A nanobody against a Sebaldella lipocalin

The surface covered by this nanobody was a patch of loops and neighbouring strands, bearing both aromatic and positively charged side chains. It belonged to a lipocalin family protein from Sebaldella, possibly a single domain of that protein. All structures and binding outcomes described here were computed, and none came from an experiment.

Target sequence: MKNLYIILLLLFVLSCSSNKVELKKLENFNSEKYLGKWYEIARIDNRFEKNLINATAEYSLNEDGSIKVVNKGYDKIKNKEKTAEGKAKIIDNGLLKVYFIPFFGGDYNVLYVDNDYQYAAVGGGTENYLWILSREQTMENDVYKKLVDIAQKRGYNTELLQKF

Starting nanobody: EVQLVESGGGLVQTGGSLRLSCTASGSISNFLFIGWYRQVPGTQYELVAGITIDGRIRYEDSVKGRFTISRDNAKNTLYLQMNSLKPEDTGMYYCAGLSGDTYKPSWGQGTQVTVSS

Computed backbone of the complex, before any changes:
């Protein structure tokens, strides 16, 4: 009985008023091709990126084999650029854990990436953490709709997406 | 940019107690995560205890039941009550957190805890 109560408490705390999403590896994911710069086409707004526009993420290899993460955005309220630096560990194909301080990290699930690694959908561990990414600052509408449909089928609250 | 300053370290005998304090230059309630780390000589950091912004608390297994983390948001202070101290608790203790305002980690200077036999 104690284990059941602990499980229920963890689910409540982890959800942050949202439901947990099952994380799944992505077959044939190539982490080296995923490196480099990504533009944020859309997101479900979150406390990490509140008021940020022109958001980008850049991934590169560290000497120890972890992935360096550099997230940037412009804070439209404070009128200044913000940068967050972190590290990602590969857990499995398309499953990462991103840390901005040791031992505290967020889930990063590549839900889809095209064969040329030009656009991607990325989800977190709950339904309200979702990003639509592109190598370019824009995305064709048909591509965008495809990524949104994939994320919706995976359990993300796509009606909350904000396109930039 | 948020500064963290630790205090309360020192020399104590096995079985003794210490209370560490960490005062922040800004609001501690805006930290996405804040906690106590320690570095045992010759090793990497380990998380001793931490609090998430939503109030969830984590403890390293070897300190659970002996250490208590708490915070006072009105005083912008994080605490670590350390009871039943053991020689293996010896190390440099750091207050550290990820600010929700700056998205940058902040680390204190560290405070030495030495537990003698």

Residues are numbered sequentially along each chain, not by an antibody scheme. Each mutant was made from the working design, the best binder predicted up to that point.

The first mutant, L98V, shortened a CDR3 leucine that rested against target F100. Its predicted interface was far worse than that of the working design. No reliable pose emerged, perhaps because valine could not reach the target's ring.

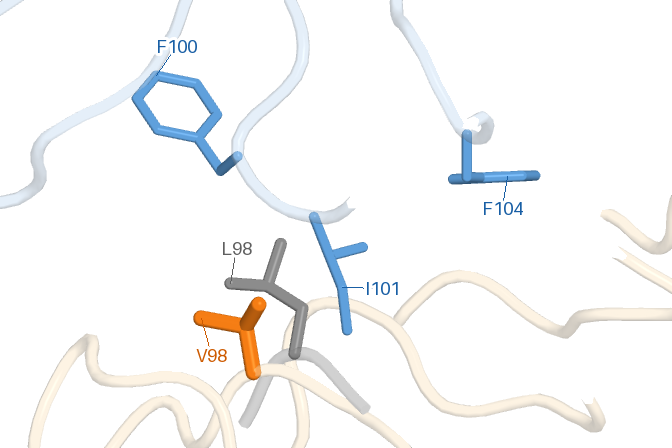
L98V beside target F100, I101 and F104, with the old side chain gray, the new one orange and the target's residues blue. Throughout, dashed lines are the polar contacts of just the one model drawn; the text goes by what most predictions agree on, which may be fewer bonds.

The next mutant combined R56F, L98F and Y103W. In the binder, R56 of CDR2 had no steady contact, L98 touched target F100, and Y103 of CDR3 lay against target F48, K82 and A84, hydrogen bonding to the F48 backbone. The complex was predicted to be tighter, and this became the working design.

Binder F98 now met target F48, F100 and I101. Binder W103 kept the hydrogen bond and extended its packing to target L52, N71, K72 and T83, while binder G100 gained a backbone hydrogen bond to target K82. Binder F56 made no steady contact. The larger rings at 98 and 103 plausibly filled the surface better, although no single change could be credited.

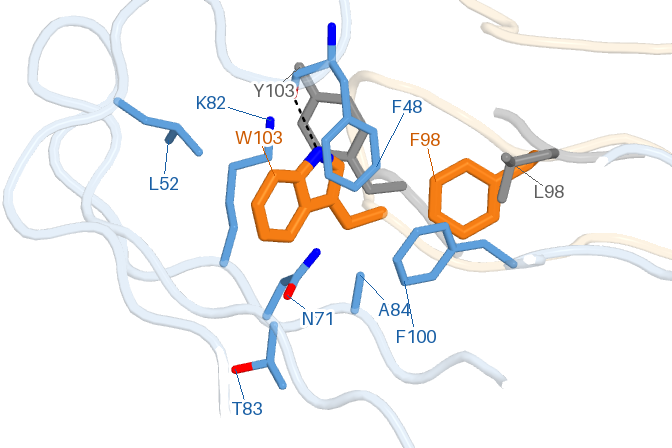
Y103W and L98F among target F48, L52, N71, K82, T83, A84 and F100.

W103F then put a smaller ring in place of that broadly packed tryptophan. This pushed predicted binding sharply downward. The phenylalanine touched only target F48, K82 and A84, and the hydrogen bonds to target F48 and K82 disappeared. Tryptophan's breadth and its ring NH, a donor that phenylalanine lacks, probably both mattered.

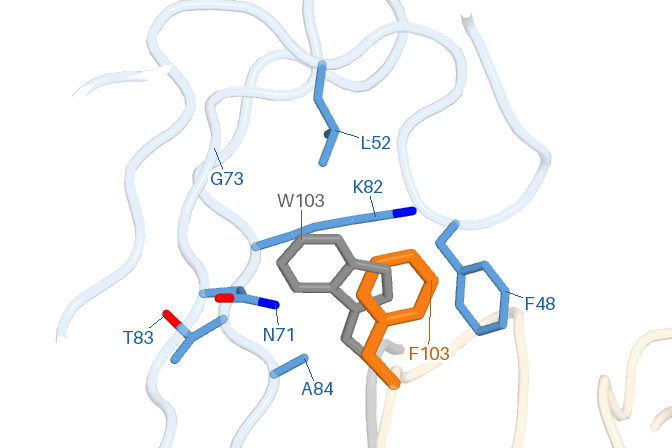
W103F with target F48, L52, N71, K82, T83 and A84.

R58G removed a CDR2 side chain that hydrogen bonded to the backbone of target F103. Predicted affinity was severely compromised, and the binder had no dependable placement. Losing a long hydrogen bond donor was a likely cause, though glycine may also have loosened the binder's backbone.

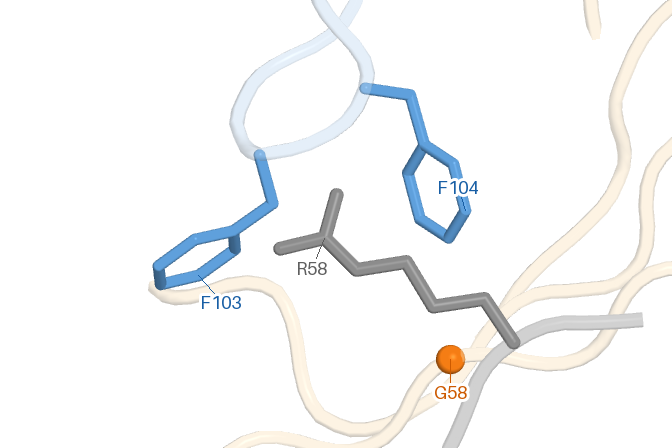
R58G near target F103 and F104.

D101K reversed the charge of a CDR3 aspartate that formed a salt bridge with target K78. The modelled interface was much poorer than the working design's. The binder shifted, leaving the lysine only grazing target R47 and breaking the bond between binder G100 and target K82. New backbone hydrogen bonds to target R47 did not compensate. Repulsion from target K78 and K82 may have displaced the loop.

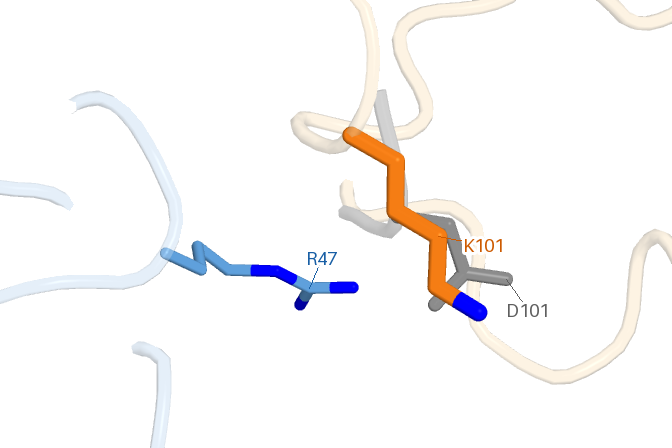
D101K near target R47, with the old binder laid onto the new pose.

L32V, I53F and W103R were made together. Binder L32 in CDR1 had packed against target R47 and F48, I53 in CDR2 against target R47, and W103 across target F48 and the strands. The complex was expected to be far looser, and no convincing pose was found. Losing the tryptophan might have sufficed, but the changes could not be separated.

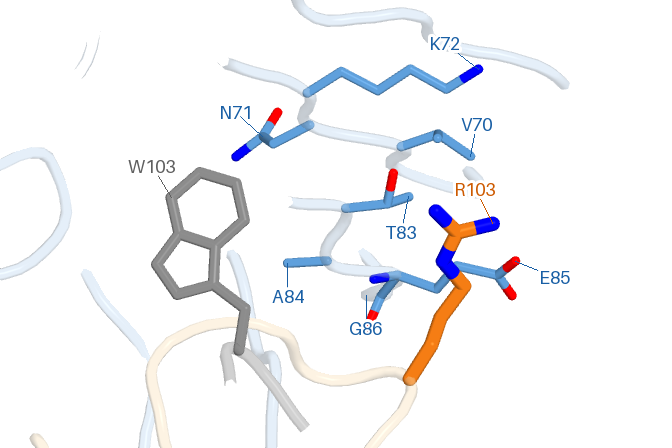
W103R near target N71, K72, T83 and A84, with the mutant laid onto the earlier design's pose.

A96E, G97M and G100A enlarged three small CDR3 residues. Binder A96 and G97 had only brushed target I101, while G100 bonded through its backbone to target K82. Together they moved predicted binding downward. That bond survived, but binder K104 lost its hydrogen bond to the backbone of target T83. Added bulk may have distorted the loop, despite new packing by binder L47 and R58 on target F104.

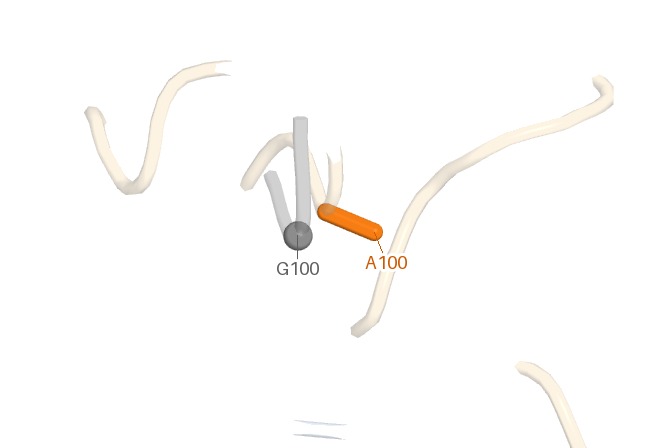
G100A, with no target residue close enough to be drawn.

L32W placed a large ring where leucine had met target R47 and F48. Computed affinity fell steeply, and the model gave no trustworthy pose. The space was probably too small for tryptophan.

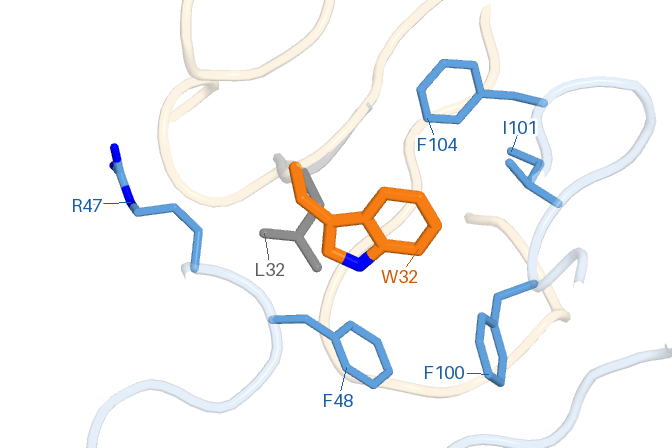
L32W near target R47, F48, F100, I101 and F104, with the mutant laid onto the earlier design's pose.

Another mutant carried G97L, F98M and W103H. These replaced the glycine beside target I101, the ring on target F48, F100 and I101, and the tryptophan spanning the strands. Its predicted interface was far inferior to the working design's, with no settled pose. Reduced aromatic packing, crowding at binder position 97, or both could have been responsible.

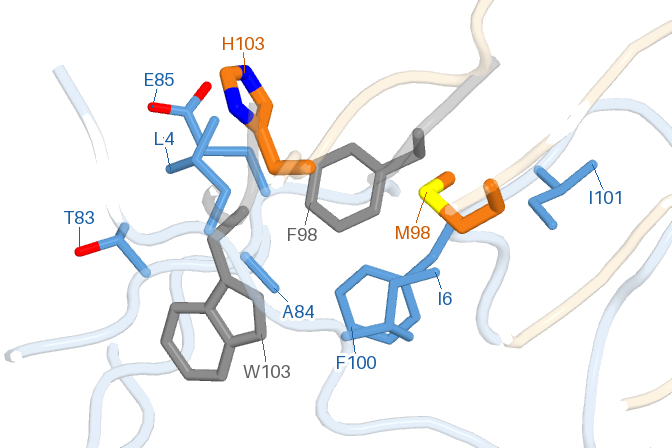
W103H and F98M with target T83, A84, E85, F100 and I101.

L32D introduced an acid in place of the leucine against target R47 and F48. The modelled complex was about as tight as before, and the change was not kept. Aspartate still touched target F48 and formed a salt bridge with target R47, which may have offset the loss of hydrophobic surface. Side chain size seemed more important here than polarity.

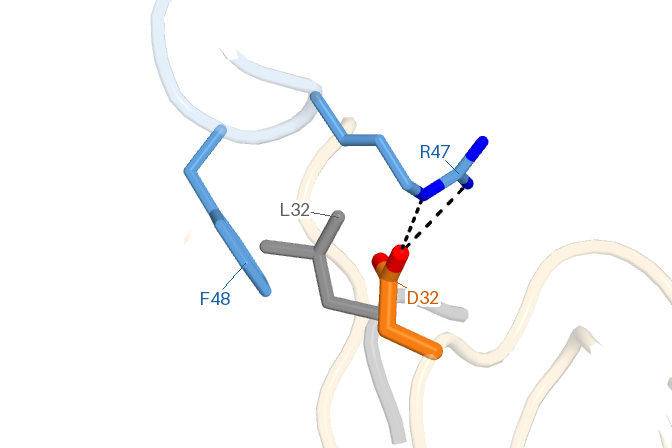
L32D beside target R47 and F48.

G97V, made alone, added a branched side chain where glycine had scarcely touched target I101. It drove predicted binding far downward and left the pose uncertain. Every mutant that enlarged this position had fared worse, suggesting that CDR3 needed glycine's small size or backbone freedom.

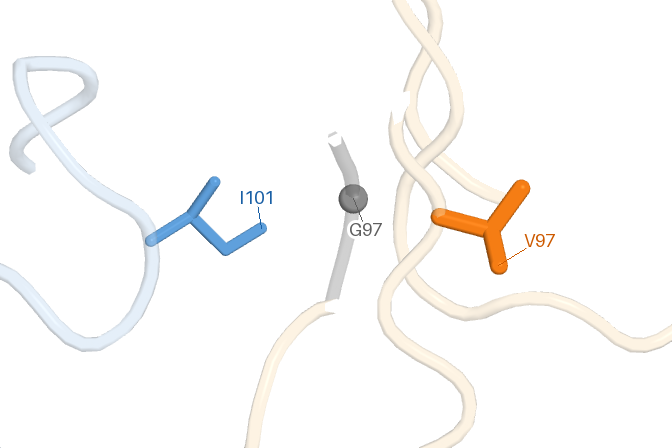
G97V beside target I101.

S99D changed a CDR3 serine with no steady target contact. Predicted affinity improved, and the change was carried forward. The aspartate made no steady contact either, although binder D54 now packed against target R47. The contacts offered no clear explanation, but longer-range attraction to the target's basic residues was possible.

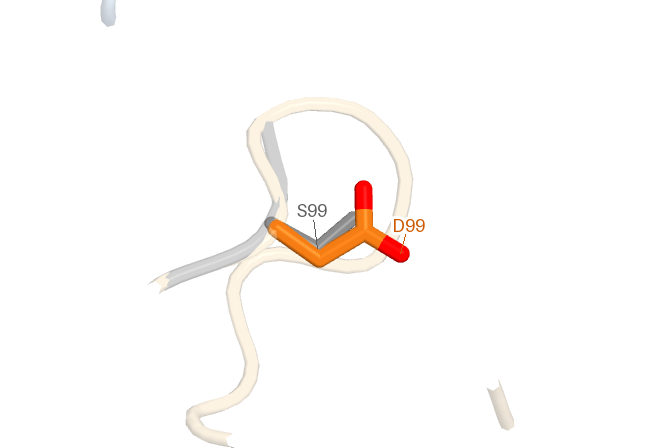
S99D, with no target residue within drawing range.

T52D replaced a CDR2 threonine that lay against target F104. The computed interface was better, making this the working design. Aspartate kept that contact, and the backbones of binder S29, F31 and I53 gained hydrogen bonds to target R47, while binder D54 lost its packing and salt bridge with it. The benefit may have come indirectly, from settling the arginine between CDR1 and CDR2.

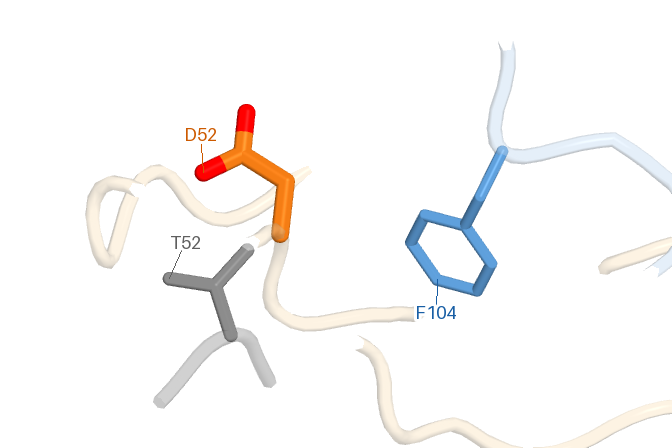
T52D beside target F104.

F33E exchanged a CDR1 ring, packed on target I101 and F104, for an acid. The complex was predicted to be tighter, and the change was retained. Glutamate still touched target F104, and binder P105 and W107 took up contact with target I101, although binder F31 lost its bond to target R47. Removing the ring may have let the binder seat differently, since no salt bridge explained the gain.

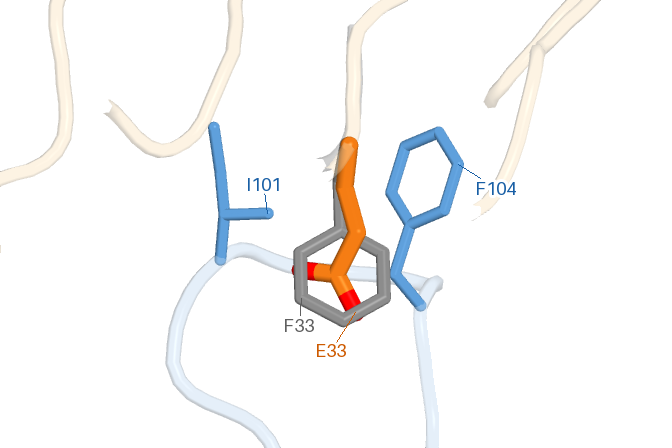
F33E beside target I101 and F104.

K104R altered the CDR3 lysine that hydrogen bonded to the backbone of target T83. It left predicted binding essentially where it was and was not adopted. Arginine only skimmed target T83, so the lost bond probably contributed little.

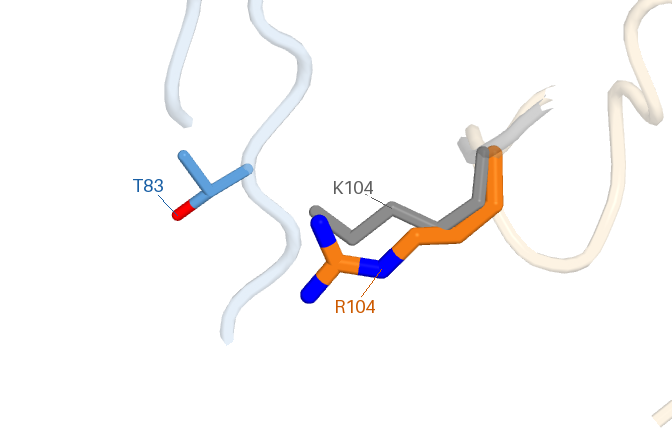
K104R near target T83.

N30D, F56K and R58K were combined. Binder N30 in CDR1 and F56 had no steady contacts, whereas R58 bonded to the backbone of target F103. Expected affinity was about unaltered, and the working design stood. Binder K58 preserved the bond and packed on target F104, suggesting that lysine could serve as the donor. Binder D30 made no steady contact, and K56 came near the like charge of target K20, so opposing effects may have cancelled.

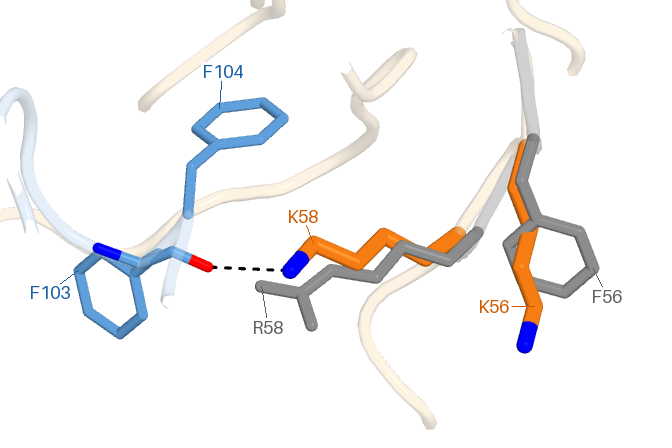
R58K and F56K, with target F103 and F104.

The best design therefore carried F33E, T52D, R56F, L98F, S99D and Y103W, and was predicted to bind far better than the starting nanobody, with a confidently modelled interface.

Final nanobody: EVQLVESGGGLVQTGGSLRLSCTASGSISNFLEIGWYRQVPGTQYELVAGIDIDGFIRYEDSVKGRFTISRDNAKNTLYLQMNSLKPEDTGMYYCAGFDGDTWKPSWGQGTQVTVSS

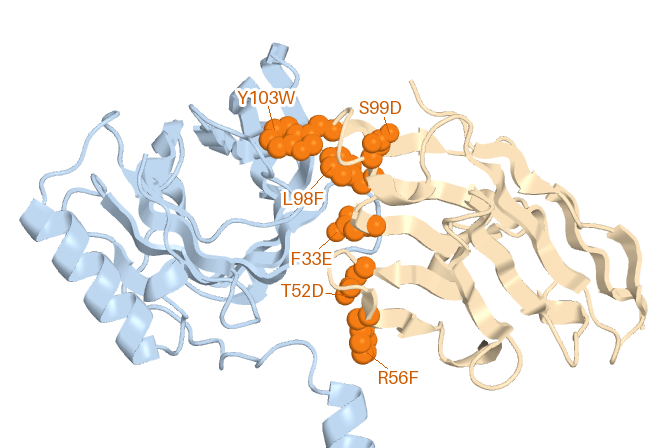
The final complex, with the target pale blue, the binder pale orange and side chains that differ from the start as orange spheres.

For this target, the predictions favored an interface built around CDR3: tryptophan at binder position 103 between target F48 and the strands, phenylalanine at 98 against target F48, F100 and I101, glycine at 97, and an acid at 101 facing target K78. They also favored a long donor at binder position 58 for the backbone of target F103, leucine or aspartate at 32 beside target R47, and acids at 33, 52 and 99, though none of those three formed a salt bridge. Framework residues Y37, L47 and W107, never varied, covered the target loop from I101 to F104. The predictions argued against shrinking binder positions 58, 98 or 103, adding bulk at 32 or 97, and placing a positive charge at 101.